Side-chain substitutions in a nanobody modelled against a MoaD/ThiS family protein

The target is a MoaD/ThiS family protein from Actinomycetes.

Target sequence: MADPHSISVRYFAAAADVSGCRSEVVAISPDNTLAELVAVLVGRYGPEMERVLSVSAFLVGDELTRDVSRASGSAVDILPPFAGG

Starting nanobody, numbered sequentially along the chain: QVQLVETGGGLVQAGGSLRLSCAASGNIFSIDLMGWFRQAPGKQRELVAAIWDDGSTQYADSVKGRFTISRDNTKGSVYLQMNSLKPEDTAVYYCAALLKDSGPGGYAYWGRGTQVTVSS

Predicted complex (target, then binder):
């Protein structure tokens, strides 16, 4: 019986458009950095996701940051601006 | 350094309206994102509405069509107009500001929060 480490991701605005979903579970450890989560999502959804994530803020627990070097934790909200372009 | 002060919370009956204000002081021209987040007891903090310095906005699905965020970049102020309030909107509402180049270890500045209570 395996109990894989996973991260719950919620996508807002352009991130939801690119992923085609409002939320998903990503099977990587919450001890991984946000940068590693970003790399997984870019690999999954391609360069449009890379553009969106590069301008996004991240809500991790009760903290809002752009610092992707921190641990991602078990729940991450991705908050890109909704500007056209 | 940025300091944030929220005003406008209170007790209101369901269906009513409130307008929250958040005034930033200090290094206000370095702020990129301002927003409102809320937290009910025992729940995780969640996005309500955010607005960037270029005017881009986003809202939680639960408040779309009922809440409107606006921002005055010259005053460093952000506002949240809350209409058609429901008991599930009851929470402490926090103003947050994130700087344009918050480097490693940089996090948002938060206000102390203002209580919004919606009674049925």

All structures and effects on binding described here are computed, and none has been measured.

The first step, L98E, replaces a CDR3 leucine that rests against Leu64, Thr65 and Arg66 of the target. The variant is predicted to bind much worse, and the starting design remains the parent. No reliable binding mode emerges. A plausible reason is that glutamate puts a charge into a close-fitting nonpolar contact, a cost that the nearby Arg66 does not repay.

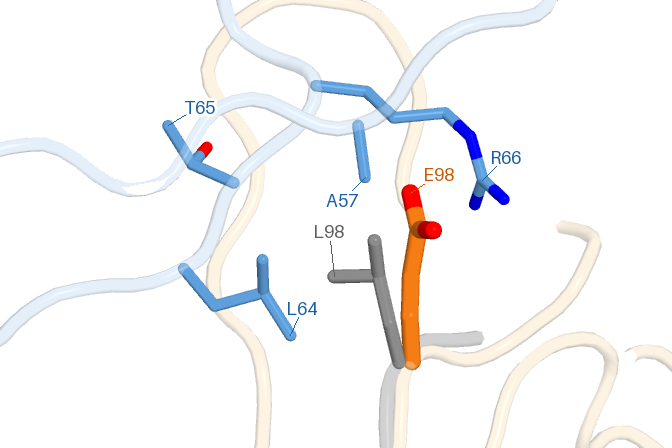
L98E laid onto the parent's pose, with the old side chain in gray, the new one in orange and target Ala57, Leu64, Thr65 and Arg66 in blue. In every panel, a dashed line is a polar contact in that particular model; the discussion ignores those that don't recur across predictions.

G106N adds a side chain to a CDR3 glycine whose backbone hydrogen-bonds to target Thr65. The design is superior by the score and becomes the parent. Asn106 keeps that bond and adds a backbone-to-backbone hydrogen bond with target Arg66. In the binder's framework, Arg45 gains a salt bridge to Asp62, while Leu47 and Trp110 reach Leu79 and Leu59, respectively. Since the new bond at position 106 uses the main chain, asparagine probably helps by steadying the loop.

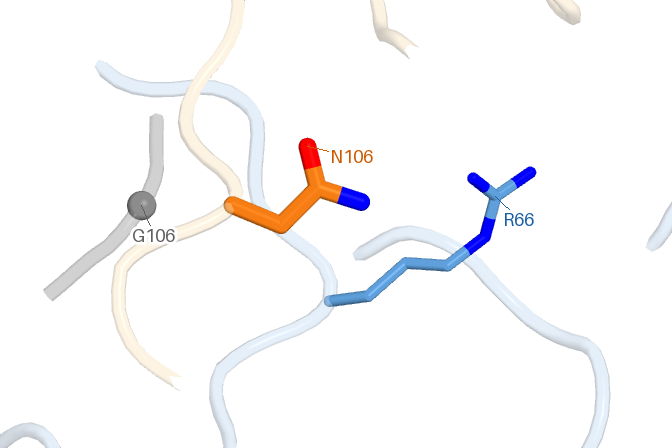
G106N beside target Arg66.

D54N removes the charge from a CDR2 aspartate that has no lasting contact with the target. Binding is predicted to improve, and the substitution is kept. Asn54 and the binder's Ser56 both now hydrogen-bond to the backbone of target Pro81, and Trp52 meets Arg66, although Trp110 loses contact with Asp62 and Leu64. An amide can donate a hydrogen bond to a backbone carbonyl, which a charged aspartate cannot, and this may explain the gain.

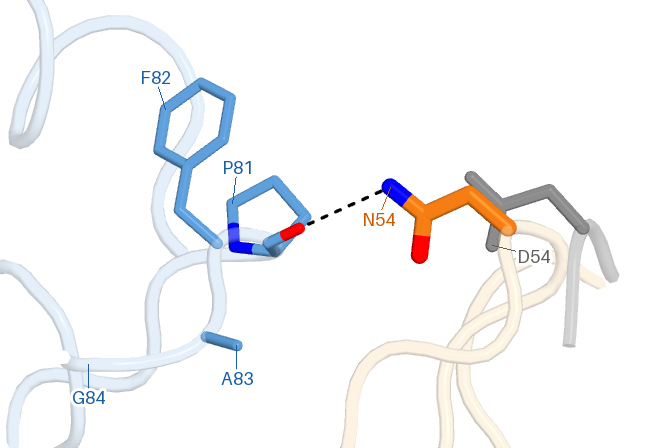
D54N with target Pro81, Phe82, Ala83 and Gly84.

Q58N shortens a CDR2 glutamine that touches target Ala13 and hydrogen-bonds to the backbone of Pro80. This variant, too, is predicted to bind better, and it becomes the parent. Asn58 preserves the bond but lies against Leu79 instead of Ala13, and the binder's Trp110 regains Leu64. The shorter, less flexible side chain may make the same bond at a lower cost in conformational freedom.

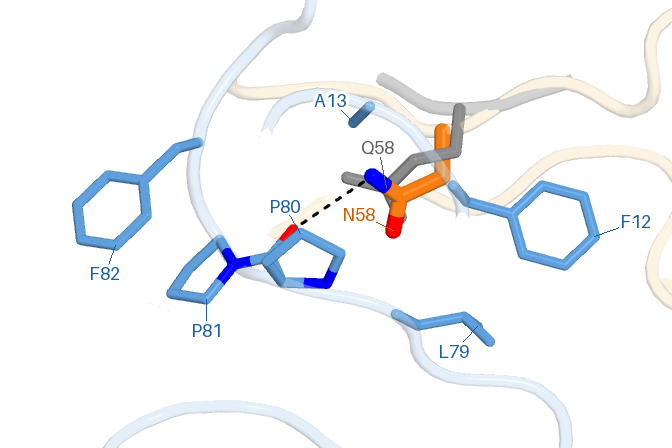
Q58N among target Phe12, Ala13, Leu79, Pro80, Pro81 and Phe82.

S56P alters the CDR2 serine that bonds to the backbone of target Pro81 and contacts both Pro81 and Phe82. The score is essentially unchanged, so the parent stays. Proline retains the packing, but neither it nor the binder's Asn54 bonds to Pro81, and Leu98 loses Arg66. Ring-against-ring packing and a stiffer loop may offset these losses.

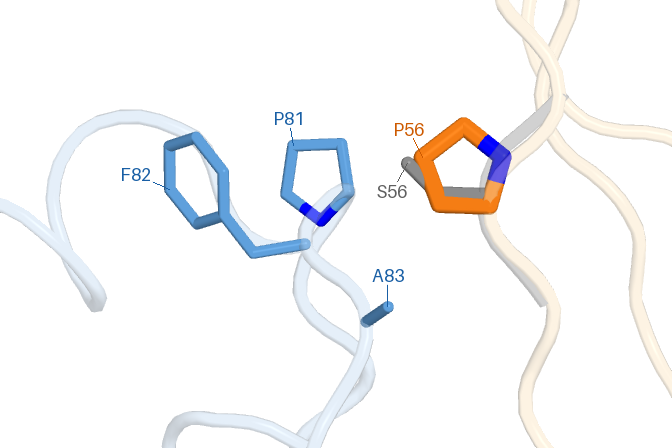
S56P against target Pro81, Phe82 and Ala83.

Y59D exchanges a CDR2 tyrosine that only grazes target Phe12. Predicted binding is about the same, and the substitution is not adopted. Aspartate is equally peripheral, and the binder's Ser56 loses its packing against Pro81. Tolerance of so different a residue suggests that this side chain contributes little to the interface.

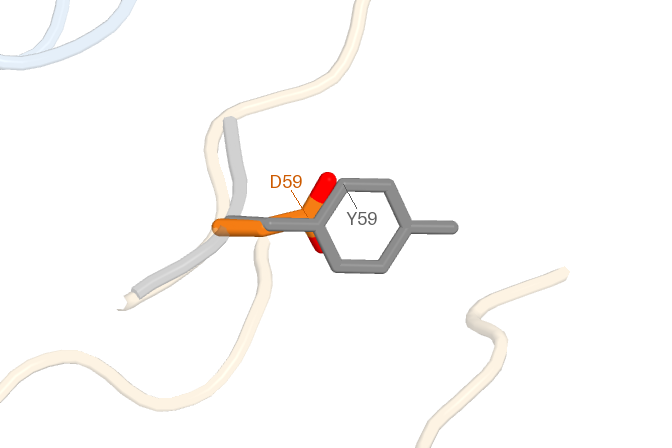
Y59D, with no target residue close enough to be drawn.

L33I swaps a CDR1 leucine for its isomer, at a position in light contact with target Ala57, Leu64 and Leu79. The variant is far inferior by the score and is discarded. Ile33 brushes Ala57 and Arg66, while the binder's Trp52 loses its contacts with those same residues and its hydrogen bond to the Pro80 backbone. Leu33 may therefore help to position the tryptophan, a role that a side chain branched closer to the backbone fills poorly.

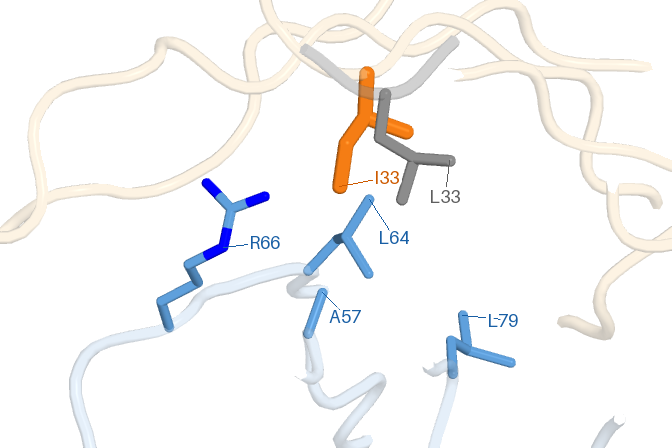
L33I with target Ala57, Leu64, Arg66 and Leu79.

S56T adds a methyl group to the CDR2 serine that lies against target Pro81 and Phe82 and bonds to the Pro81 backbone. No appreciable change in binding is predicted, and the parent is retained. Threonine reproduces the serine's contacts, and the binder's Trp110 picks up Glu63. The methyl group appears to fit without adding anything useful.

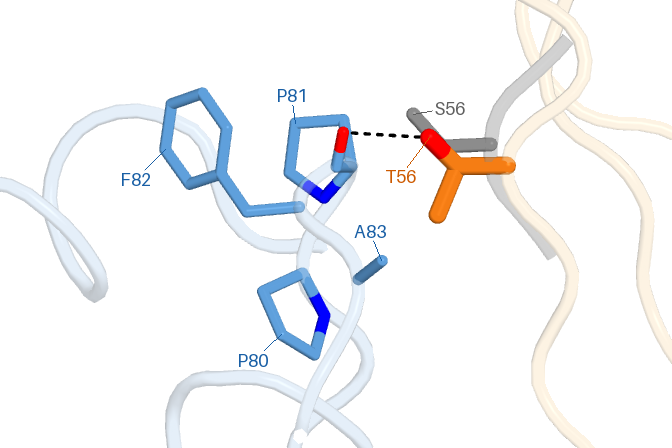
S56T with target Pro80, Pro81, Phe82 and Ala83.

A96L enlarges an alanine at the base of CDR3 that just reaches target Leu64. The design is predicted to bind much worse and is set aside. Leu96 does press against Leu64, but the binder's Phe37 loses both Leu64 and Leu79, and Lys100 loses a backbone hydrogen bond to Arg66. The extra bulk probably wedges the surfaces apart, so that one new contact displaces several established ones.

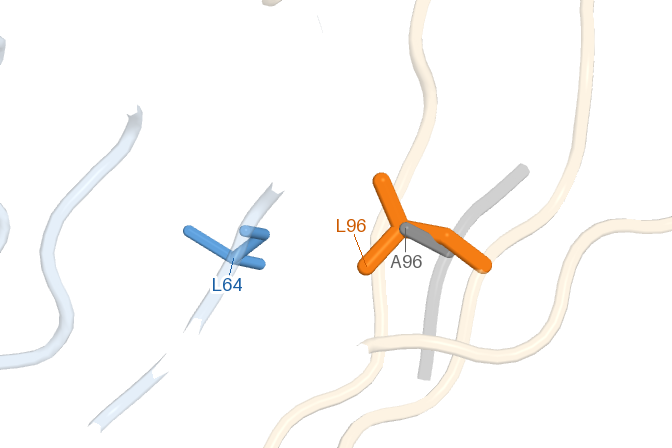
A96L next to target Leu64.

L99I changes a CDR3 leucine that has only marginal contact with target Arg66 in the parent. The two designs are comparable by the score, and leucine stays. Ile99 hydrogen-bonds to Arg66 through its backbone. As that bond requires no particular side chain, the choice between the isomers seems to matter little here.

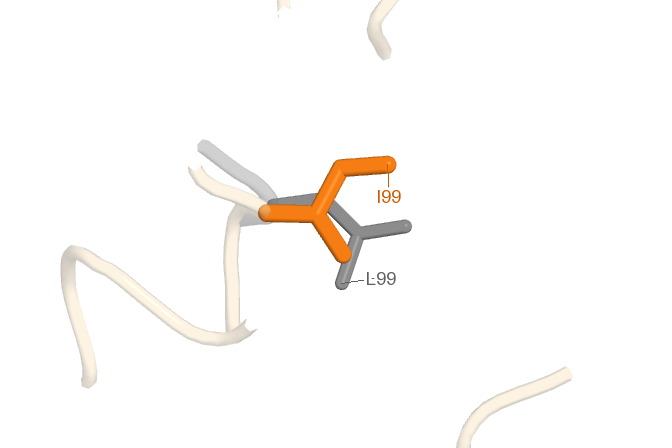
L99I, with no target residue near enough to be shown.

G103L places a hydrophobic side chain on a CDR3 glycine that skims target Asp67. Predicted binding hardly moves, and the parent is unchanged. The leucine finds no stable partner, which suggests that it faces solvent. The salt bridge between binder Arg45 and target Asp62 also disappears, without an evident net penalty.

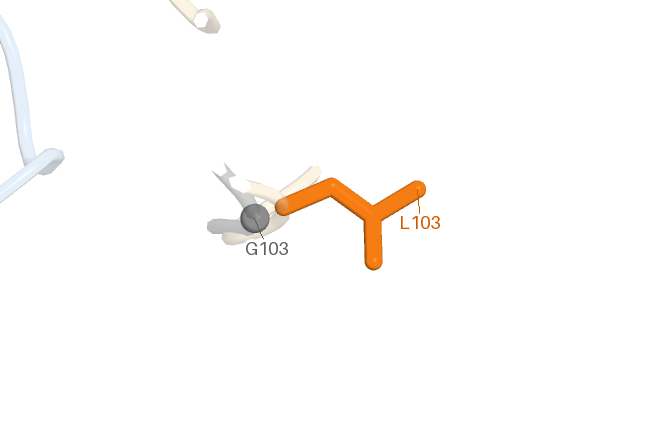
G103L, with no target residue within drawing distance.

The next step combines N54I/T57I/L98F/S102E. In the parent, Asn54 bonds to the backbone of target Pro81, Leu98 rests on Thr65 and Arg66, and Thr57 and Ser102 lightly touch Ala13 and Arg66, respectively. The combination is much inferior by the score and is dropped. Ile54 touches Pro81 without the bond, Ile57 and Glu102 make no persistent contact, and Phe98 spreads across Ala57, Leu64, Thr65 and Arg66. The binder's Trp52 loses Ala57 and Arg66, and Ser56 trades its packing against Pro81 for Ala83. The phenyl ring may crowd out the tryptophan, but no single substitution can be assigned the loss.

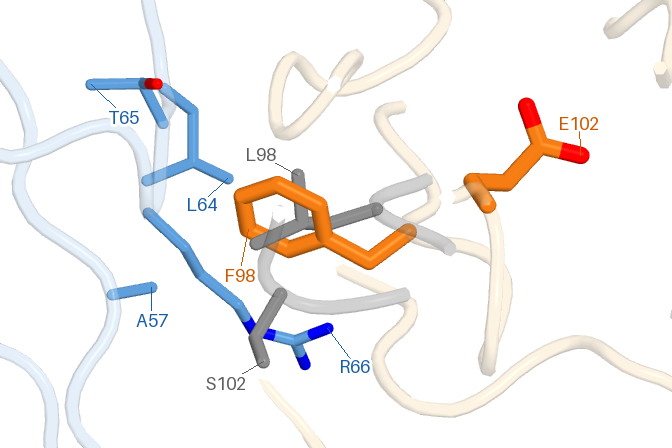
L98F and S102E with target Ala57, Leu64, Thr65 and Arg66.

D53I/S56P/Y59D/D101G brings together two substitutions already tried and two new ones. Beforehand, the binder's Asp53 has no stable target contact, Ser56 engages Pro81 and Phe82, Tyr59 grazes Phe12, and Asp101 grazes Arg66. The variant is predicted to bind better, and all four substitutions pass into the parent. Ile53 and Asp59 remain peripheral, and Pro56 lies against Pro81 and Phe82, with the bonds from positions 54 and 56 to Pro81 gone. A backbone hydrogen bond to Arg66 now comes from Gly101 instead of Lys100, and Ser102 settles against that arginine. Glycine may let CDR3 wrap around it more closely. S56P and Y59D were each neutral alone, which points to the new pair or to a joint effect, but neither is isolated.

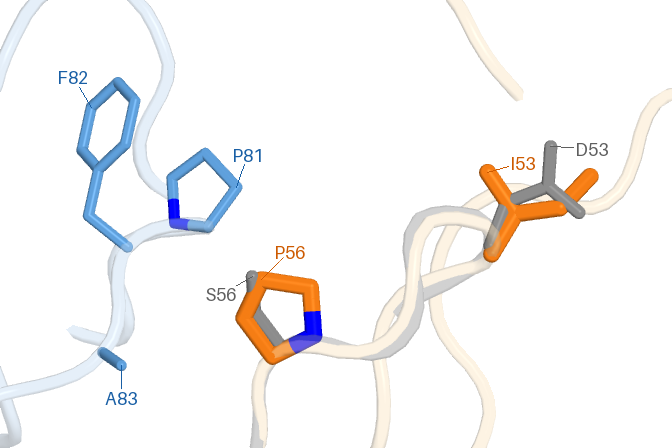
S56P and D53I with target Pro81, Phe82 and Ala83.

L33W/D59S/L98I/G103D alters Leu98, which contacts target Thr65 and Arg66, and three lightly engaged binder residues: Leu33 near Ala57, Leu64 and Leu79, Asp59 near Phe12, and Gly103 near Asp67. Predicted binding is far worse, so the parent stands. The modelling yields no dependable arrangement of the complex. Positions 33 and 98 are the likeliest causes, since both were sensitive to single substitutions whereas 59 and 103 were tolerant, although this step cannot separate them.

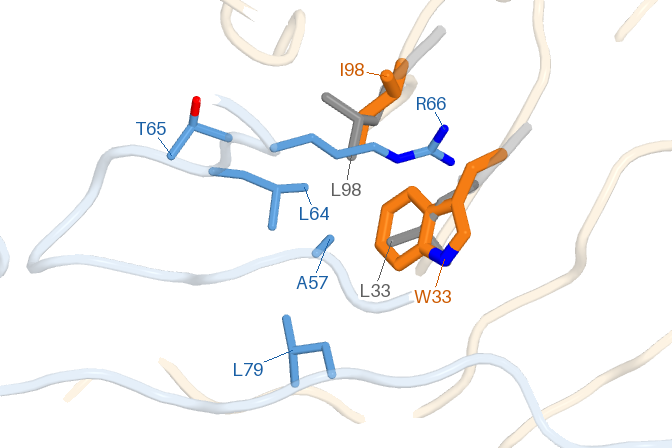
L98I and L33W with target Ala57, Leu64, Thr65, Arg66 and Leu79.

S102D introduces a negative charge at the CDR3 serine now resting against target Arg66. The variant is neither better nor worse by the score and is not kept. Aspartate makes only slight contact with the arginine and forms no salt bridge. Proximity to an opposite charge is apparently insufficient, perhaps because the carboxylate is poorly oriented or remains solvated.

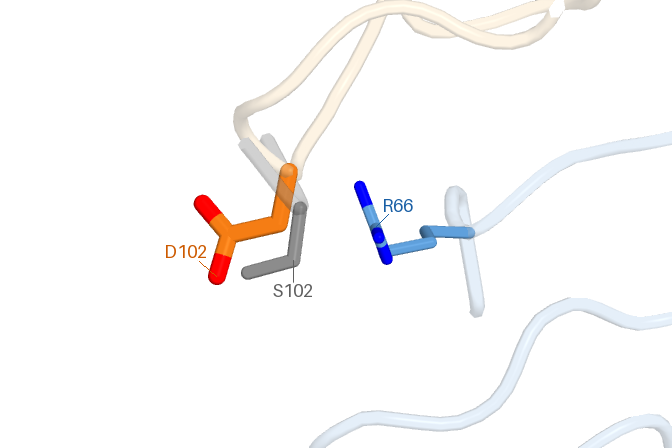
S102D beside target Arg66.

L98R puts a long, positively charged side chain in place of the CDR3 leucine that contacts target Thr65 and Arg66. The design is predicted to bind much worse and is rejected. As with glutamate, no trustworthy complex is obtained. Repulsion from Arg66 could contribute, but the poor result with either charge is more simply explained by a need for a nonpolar residue of suitable size.

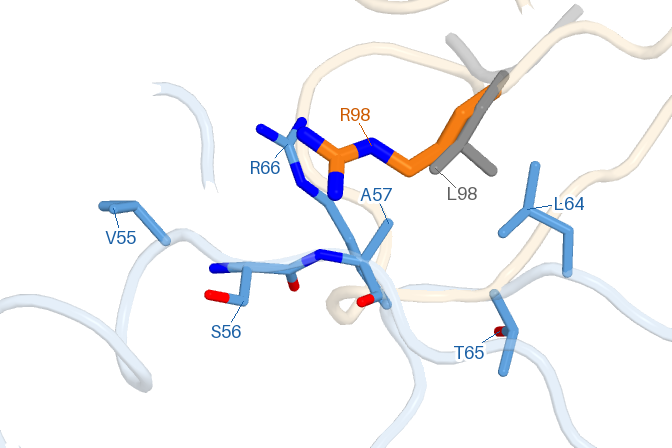
L98R laid onto the parent's pose, with target Val55, Ser56, Ala57, Leu64, Thr65 and Arg66.

G103L/P104K/G105D/Y107I rewrites a stretch of CDR3. In the parent, Gly103 and Pro104 skim target Asp67, Gly105 bonds to it through the backbone, and Tyr107 covers Glu63, Thr65, Asp67 and Arg70. The score stays about level, and the parent is retained. Leu103, Lys104 and Asp105 have no lasting contacts, and Ile107 only brushes Glu63, Leu64 and Thr65. The binder's Trp52, Gly101 and Ser102 lose their interactions with Arg66, but Leu99 gains a backbone hydrogen bond to it, and Asn106 leans against both Arg66 and Asp67. The loop seems able to compensate by rearranging.

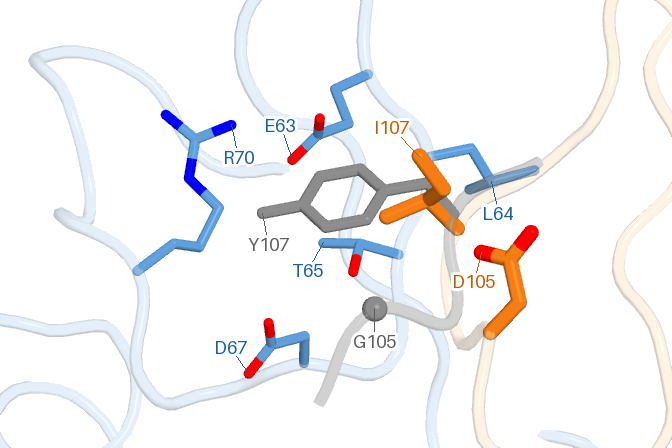
Y107I and G105D with target Glu63, Leu64, Thr65, Asp67 and Arg70.

The best design overall is thus the parent established by D53I/S56P/Y59D/D101G. It differs from the start by D53I/D54N/S56P/Q58N/Y59D/D101G/G106N, has a confidently modelled interface, and is predicted to bind much better than the starting nanobody.

Its sequence is: QVQLVETGGGLVQAGGSLRLSCAASGNIFSIDLMGWFRQAPGKQRELVAAIWINGPTNDADSVKGRFTISRDNTKGSVYLQMNSLKPEDTAVYYCAALLKGSGPGNYAYWGRGTQVTVSS

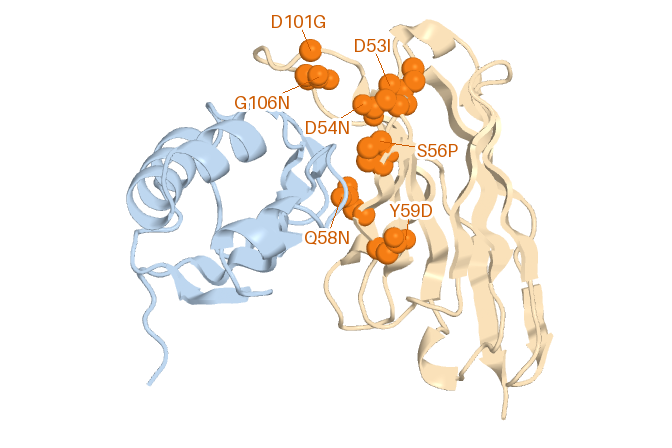
The whole final complex, with the target in pale blue, the binder in pale orange and side chains that differ from the start as orange spheres.

Against this target, the predictions favor a closely fitted hydrophobic center. The binder's Phe37 covers target Leu59, Leu64 and Leu79, Leu47 covers Phe12 and Leu79, and Trp52 spans Ala57, Arg66, Pro80 and Pro81. These three were never substituted, but large predicted losses repeatedly coincide with disturbed contacts at Phe37 or Trp52. Around them, the favored residues are leucine at binder positions 33 and 98 and a small alanine at 96.

The target's Leu64 to Asp67 segment is best met by the CDR3 backbone, through Gly101, Gly105, Asn106 and Ala108, with asparagine preferred over glycine at 106. Along target Pro80 to Phe82, the predictions favor asparagine at binder positions 54 and 58 and accept serine, threonine or proline at 56. Salt bridges complete the modelled interface, joining binder Asp32, Arg45 and Asp61 to target Arg66, Asp62 and Arg22, respectively.

The changes to avoid, by these predictions, are a charge of either sign at binder position 98, extra bulk at 96, and reshaping of Leu33, even to isoleucine. Positions 59, 99, 102 and 103 tolerate the single substitutions tried but show no predicted gain from them.